Interface mutations in a nanobody against Theileria peptidyl-tRNA hydrolase

A binder to this site on Theileria peptidyl-tRNA hydrolase faces a mixed surface. Leucine and valine side chains lie among histidines, lysines and other polar groups on neighbouring helices, strands and loops. Covering the nonpolar groups can also strip water from the polar ones, which then need new partners. The binder here is a 113-residue nanobody. None of the designs has been made or assayed, and all structures and binding effects are predictions.

Target sequence: MESEFVDLTQYVILREDLQTDGKPWPRGALIAQACHACISVNSLYNSDEGVIKYTSFENLPNLRTVVLSVENESSLLDYHKVLTNNLIKSHLFTEKPENIVTCLATVPIDKRKVGSLLKKLKTFK

Starting nanobody: EVQLVESGGGVVQPGGSLRLSCVASRIEFSLSEWAWYRQTPGNQRDWLATITNDGLEVYADSVKGRFTVSRDNAKNTVYLQMNSLRPEDTALYYCRDIVRDYWGQGTLVTVSS

Residues are numbered sequentially along each chain, not by an antibody scheme. In the starting model, all three of the binder's variable loops (CDR1, CDR2 and CDR3) meet the target, as does part of its framework. Each round mutates the template, meaning the best design up to that point.

Round 1. With Leu31Arg installed, the nanobody is predicted to be a superior binder. Leu31 in CDR1 only grazes target Leu44, and arginine makes similarly light contact with target Ser43, Leu44 and Asn46. No strong new interaction accounts for the gain, although a charged side chain may suit this peripheral position better than a nonpolar one. The variant becomes the template.

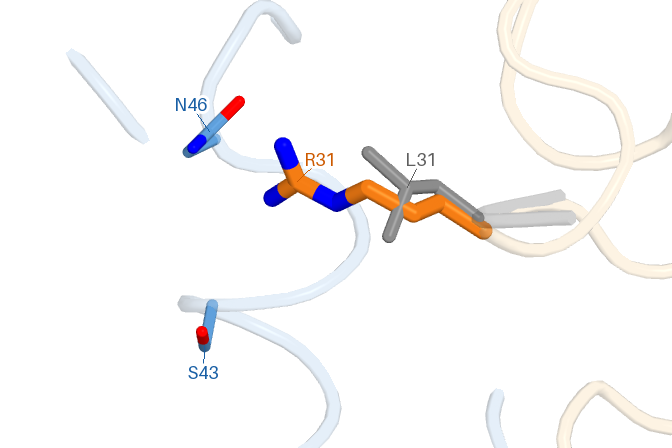
Leu31Arg beside target Ser43 and Asn46, with the old side chain in gray, the new one in orange and target residues in blue. These views use one predicted model apiece and draw its polar contacts as dashes; the text follows the consensus of the predictions, so the two can differ.

Round 2. Thr50Ile + Asn53Tyr + Leu56Phe stabilizes the modelled complex. All three mutations lie in CDR2. Position 50 trades its hydrogen bond and packing with target His80 for packing against target Thr84. Tyr53 rests on target His91, which asparagine only brushed, and Phe56 adds target Leu77 to leucine's contacts with Leu92 and Val101. Elsewhere, binder Trp47 changes how it hydrogen-bonds to target Asn85, Tyr37 loses its bond to the target's Thr84 backbone, and Ile98 eases off target Tyr45. Broader nonpolar coverage plausibly outweighs the losses, but this round cannot apportion the credit. All three are carried forward.

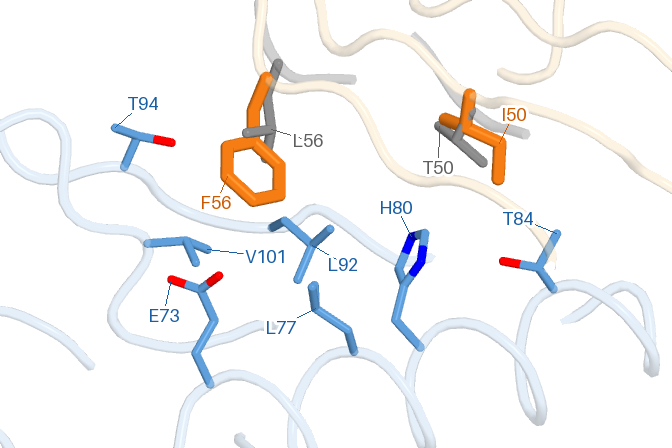
Leu56Phe and Thr50Ile, with target residues including Leu77, His80, Thr84, Leu92 and Val101.

Round 3. The predicted grip of the Gly55Glu variant neither tightens nor loosens appreciably. Neither residue at this CDR2 position keeps a lasting contact with the target, so the added carboxylate probably faces solvent. The template keeps Gly55.

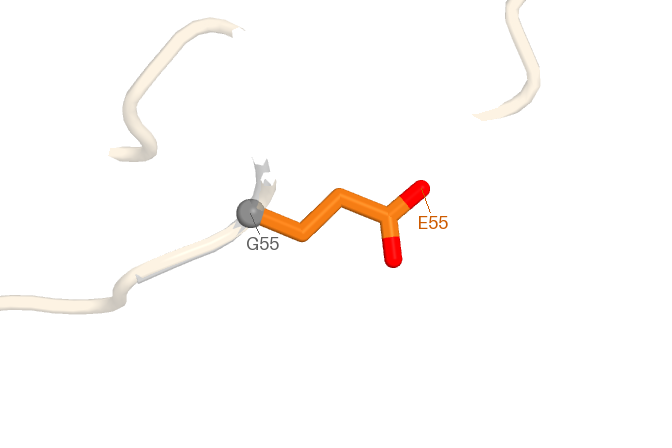
Gly55Glu, with no target residue near enough to be drawn.

Round 4. Ile98Thr is expected to give an inferior binder. Ile98 in CDR3 skims target Tyr45, and threonine skims both Tyr45 and Lys89. In the binder's framework, Tyr37 gains packing against target Leu87, while Trp47 loses its hydrogen bond to target Asn85. Isoleucine may therefore matter more for seating the nanobody than for direct contact, and it stays in the template.

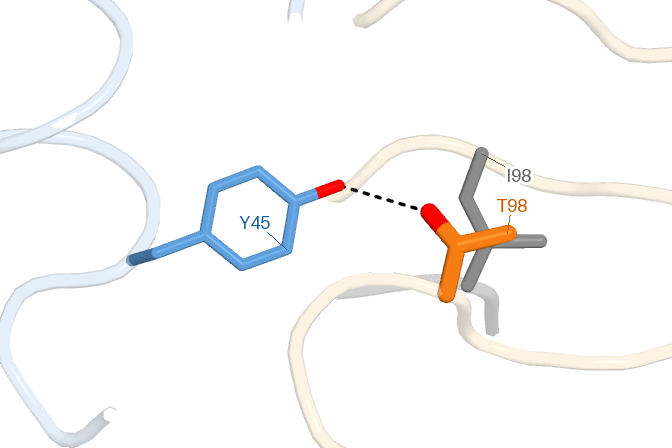
Ile98Thr next to target Tyr45.

Round 5. Asp101Leu is computed to destabilize the complex. Asp101 in CDR3 forms a salt bridge with target Lys89, whereas leucine hardly reaches that lysine. Binder Trp47 also loses its packing against target Thr84. Leucine has a similar branched shape but no charge, so the missing ion pair is the likely cause. Asp101 is retained.

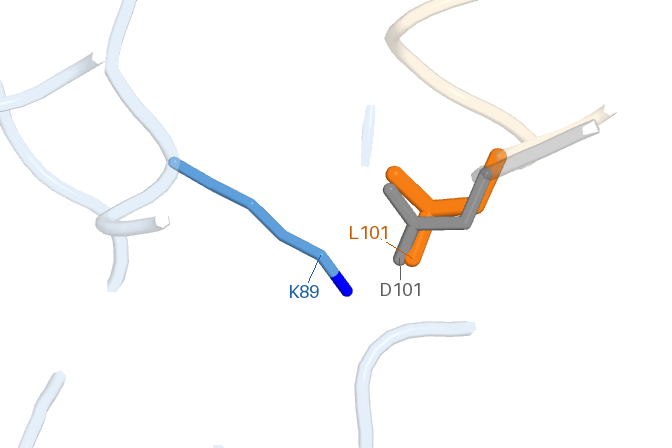
Asp101Leu next to target Lys89.

Round 6. The grip of the Arg31Ser + Phe56Arg + Ile98Pro variant is predicted to loosen greatly. The variant cannot be placed reliably on the target, so its contacts are unknown. It puts a charge where Phe56 covers target Leu77, Leu92 and Val101, constrains the CDR3 backbone with proline, and removes Arg31. Any of these could contribute, and none is kept.

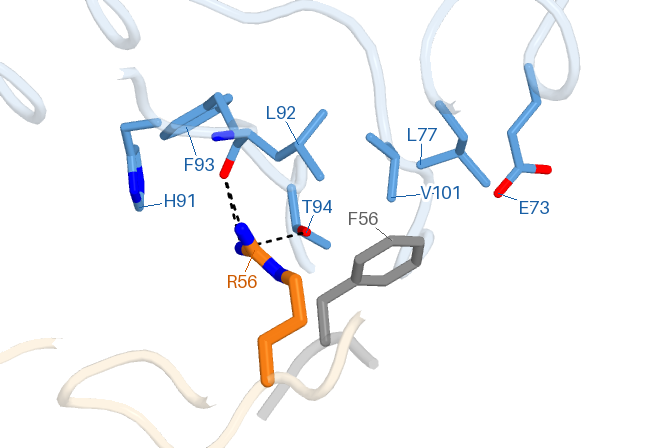
Phe56Arg, with target residues including Glu73, Leu77, Leu92 and Val101.

Round 7. With Asp54Ser + Phe56Tyr + Arg96Tyr installed, the predicted binder is far inferior. Tyr56 preserves the ring's packing against target Leu77, Leu92 and Val101 and adds a hydrogen bond to target Glu73. Ser54, like aspartate, lies at the fringe of target Thr94 and Lys96, and binder position 96 has no persistent contact before or after. These contacts do not explain the loss, and a new hydrogen bond is evidently no guarantee of improvement. The template is unchanged.

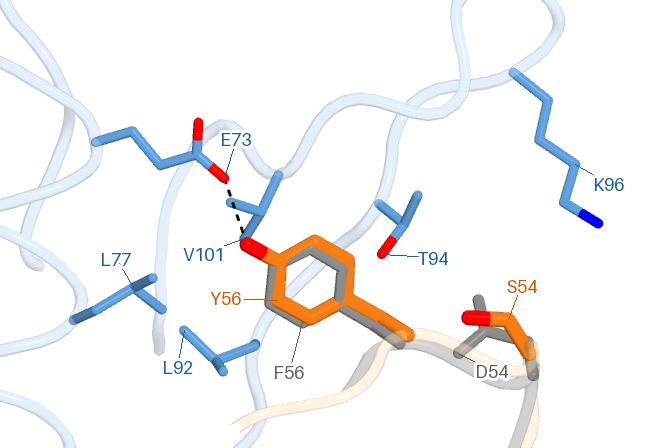
Phe56Tyr and Asp54Ser, with target Glu73, Leu77, Leu92, Thr94, Lys96 and Val101.

Round 8. Arg31Gln + Ile50Thr + Asp54Thr strongly destabilizes the modelled complex. In the template, Ile50 lies against target Thr84, while Arg31 and Asp54 touch the target only lightly. The variant has no dependable binding geometry to compare with this. It removes two charges and restores the starting threonine at position 50, and these effects cannot be separated. The set is discarded.

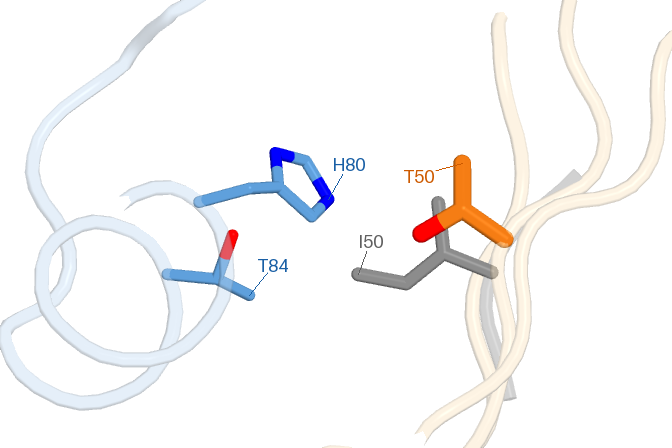
Ile50Thr beside target His80 and Thr84.

Round 9. The computed grip of the Glu33Leu variant loosens sharply. Glu33 in CDR1 hydrogen-bonds to target His91, which a leucine side chain cannot do, and no trustworthy arrangement of the variant complex emerges. The histidine appears to need a polar partner here. Glu33 stays.

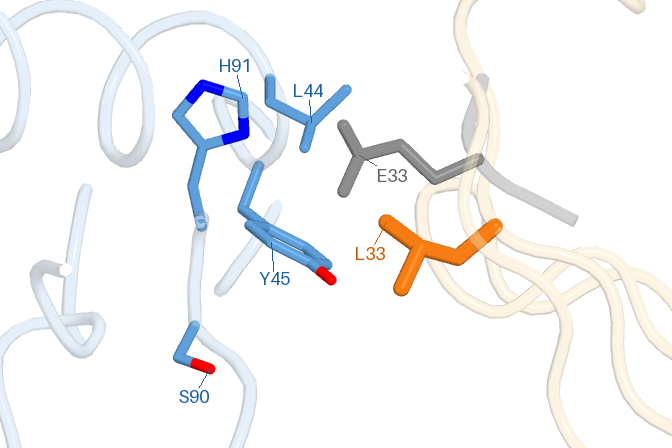
Glu33Leu, with target Leu44, Tyr45, Ser90 and His91.

Round 10. Arg31Val yields a poorer predicted binder. Both side chains merely brush target Leu44. Elsewhere, binder Asp54 settles against target Lys96, and binder Lys64 comes near target Lys81, a potentially repulsive pairing. Together with round 1, this suggests that position 31 suits a long, charged side chain better than an aliphatic one. Arg31 is retained.

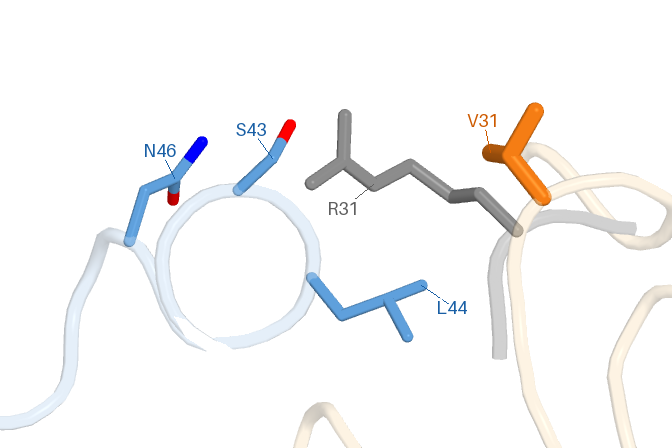
Arg31Val beside target Ser43, Leu44 and Asn46.

Round 11. Asp54Asn is expected to destabilize the complex. Both residues at this CDR2 position make only marginal contact with target Thr94 and Lys96. Because asparagine keeps the size and drops the charge, a lost electrostatic attraction to the lysine is a reasonable inference, although the contacts themselves show no difference. The template keeps Asp54.

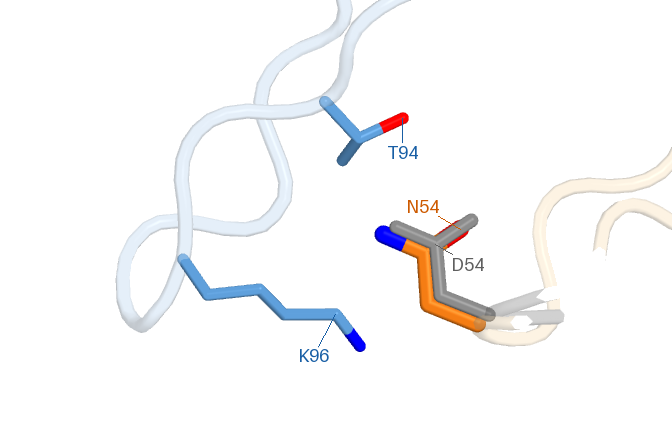
Asp54Asn beside target Thr94 and Lys96.

Round 12. The modelled grip of the Phe56Ile variant loosens markedly. Phenylalanine spans target Leu77, Leu92 and Val101, but isoleucine holds only Val101, and binder Trp47 loses its hydrogen bond to target Asn85. This mutation isolates position 56 and suggests that a broad ring covers the nonpolar patch better than a smaller aliphatic group, in keeping with the narrower reach of the starting leucine. Phe56 stays.

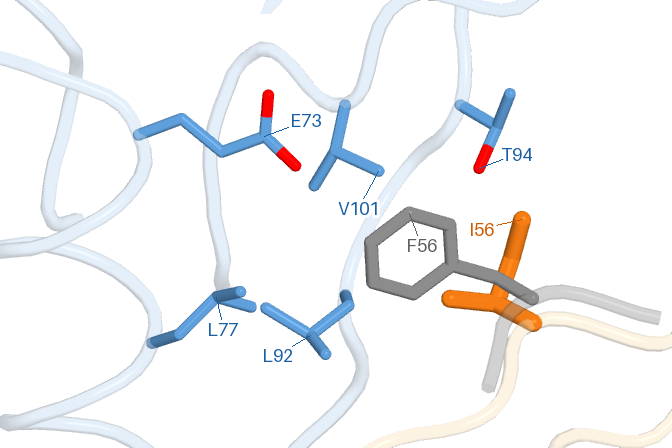
Phe56Ile, with target Glu73, Leu77, Leu92, Thr94 and Val101.

Round 13. With Thr52Ile + Tyr53Arg + Phe56Tyr installed, the nanobody is predicted to be a much poorer binder. Its position on the target is too uncertain to assign contacts. The mutations add bulk near target Leu92, remove the ring resting on target His91, and bring a hydroxyl to the nonpolar patch. Tyr56 also appears in round 7, but both times with other mutations, so its own effect is unresolved. None is carried forward.

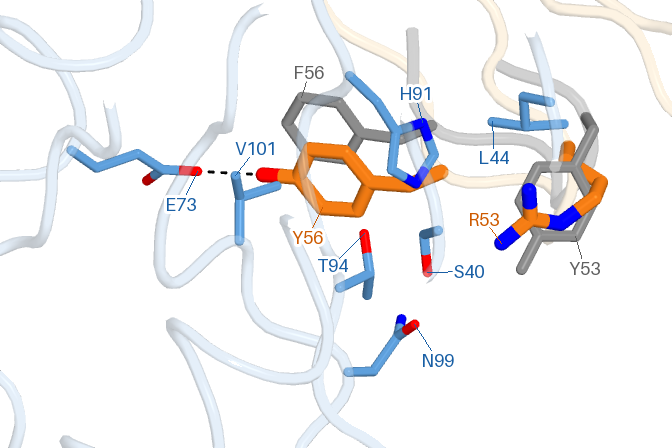
Phe56Tyr and Tyr53Arg, with target residues including Leu44, Glu73, His91, Thr94 and Val101.

Round 14. Val99Ile leaves the predicted stability of the complex about the same. Val99 in CDR3 sits against target Tyr45, and isoleucine keeps that contact while extending to target Leu44. The position seems to have room for another methyl group without clearly profiting from it. The template keeps Val99.

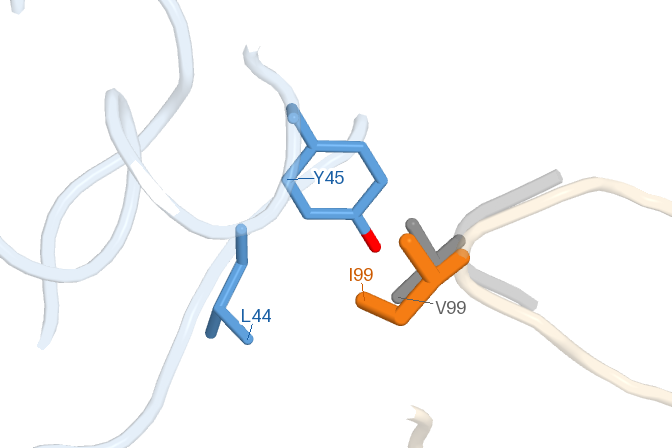
Val99Ile beside target Leu44 and Tyr45.

Round 15. The grip of the Thr52Phe variant is expected to loosen greatly. Thr52 in CDR2 just reaches target Leu92, and with phenylalanine no reliable binding mode is found. A large ring probably crowds the interface or distorts the loop, since light contact need not mean spare room. Thr52 is retained.

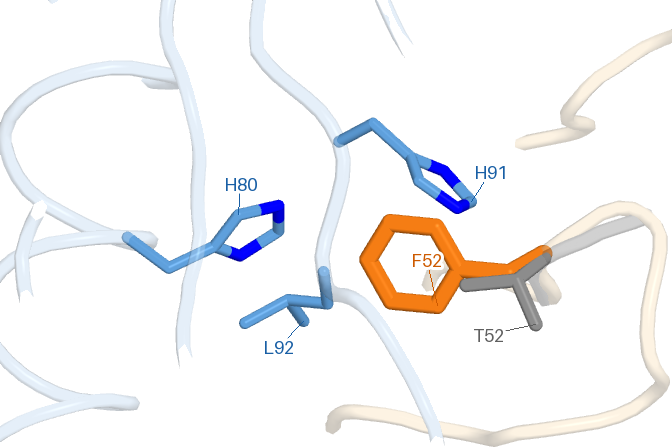
Thr52Phe, with the variant laid onto the template's pose, near target His80, His91 and Leu92.

Round 16. Val99Arg gives a far inferior binder in the prediction. Arginine keeps valine's contact with target Tyr45, lies against target Leu44 and hydrogen-bonds to that residue's backbone. Elsewhere, binder Tyr37 bonds to the target's Thr84 backbone, binder Ile50 meets target His80, and binder Trp47 exchanges its hydrogen bond to target Asn85 for packing. The added contacts do not account for the result. One possibility is the cost of partly burying a charge where valine and isoleucine both fit. Val99 stays.

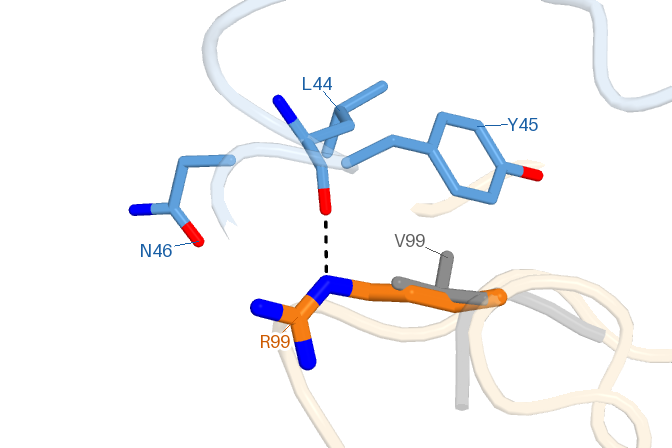
Val99Arg beside target Leu44, Tyr45 and Asn46.

Round 17. Thr52Ser destabilizes the computed complex. Serine gives up threonine's faint contact with target Leu92, and a new salt bridge between binder Asp54 and target Lys96 does not rescue the variant. With both serine and phenylalanine faring worse, threonine's compact, branched shape may be what supports this part of CDR2. The mutation is dropped.

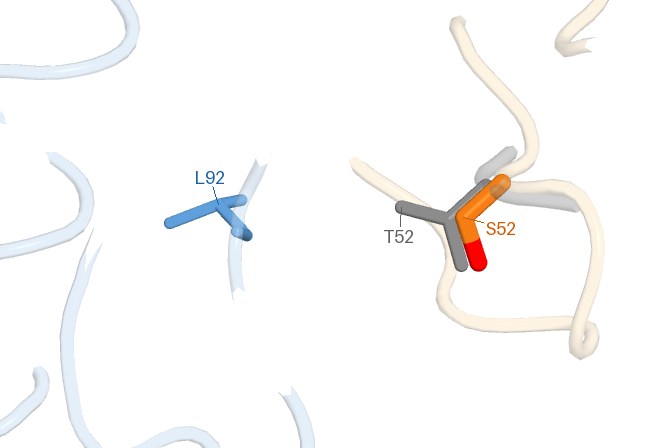
Thr52Ser next to target Leu92.

Round 18. The predicted grip of the Glu33Asp variant loosens. Aspartate preserves the hydrogen bond to target His91, but binder Thr52 and Asp54 now press against target His91 and Lys96, respectively, and binder Trp47 loses its hydrogen bond to target Asn85. The shorter side chain may force the nanobody to shift to reach the same partner. Glu33 is retained.

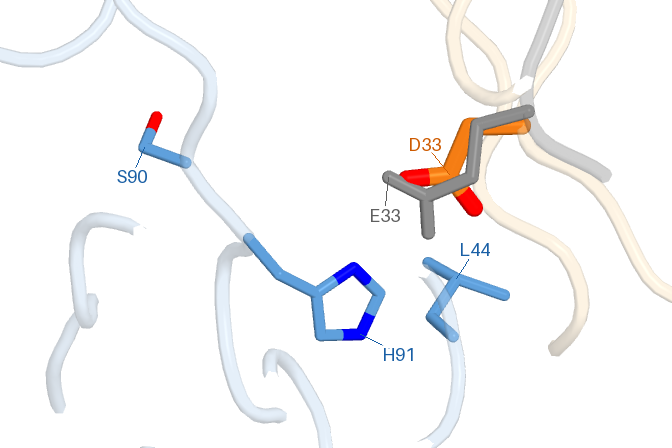
Glu33Asp, with target Leu44, Ser90 and His91.

The best design overall is the template from round 2, carrying Leu31Arg + Thr50Ile + Asn53Tyr + Leu56Phe. It is predicted to bind far better than the starting nanobody, and its interface is modelled with moderate confidence.

Final nanobody: EVQLVESGGGVVQPGGSLRLSCVASRIEFSRSEWAWYRQTPGNQRDWLAIITYDGFEVYADSVKGRFTVSRDNAKNTVYLQMNSLRPEDTALYYCRDIVRDYWGQGTLVTVSS

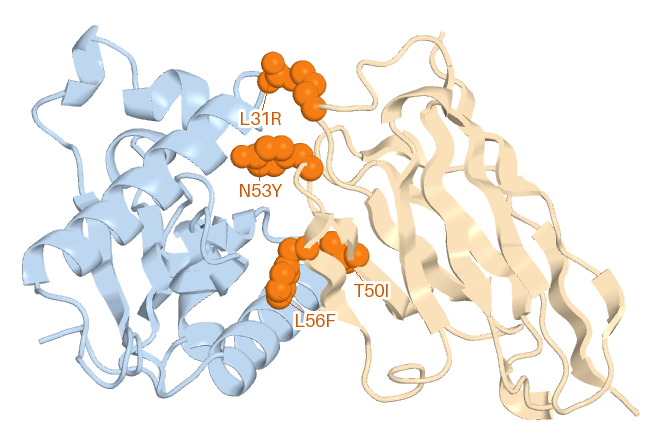
The whole final complex, with the target in pale blue, the binder in pale orange and the side chains that differ from the start as orange spheres.

Against this target, the predictions favor nonpolar coverage from CDR2, supported by well-placed polar partners. The clearest packing preference is for phenylalanine at binder position 56, over target Leu77, Leu92 and Val101. Ile50 against target Thr84 and Tyr53 against target His91 accompany it, although neither is examined alone. In CDR3, position 99 suits valine or isoleucine against target Tyr45. The favored polar partners are glutamate at position 33, long enough to reach target His91 comfortably, and aspartate at position 101, paired with target Lys89.

Unmutated binder residues complete the modelled interface. Trp47 lies across target Lys81 and Thr84 and hydrogen-bonds to Asn85, Val58 meets target His80, and target Lys81 is held by the Tyr59 backbone and a salt bridge from Asp61.

The predictions also favor keeping binder Arg31, Thr52, Asp54 and Ile98, despite their slight contacts. They argue against neutralizing the acids at positions 33, 54 and 101, shortening Glu33, replacing the Phe56 ring with a smaller aliphatic group, enlarging or trimming Thr52, and placing arginine at position 99.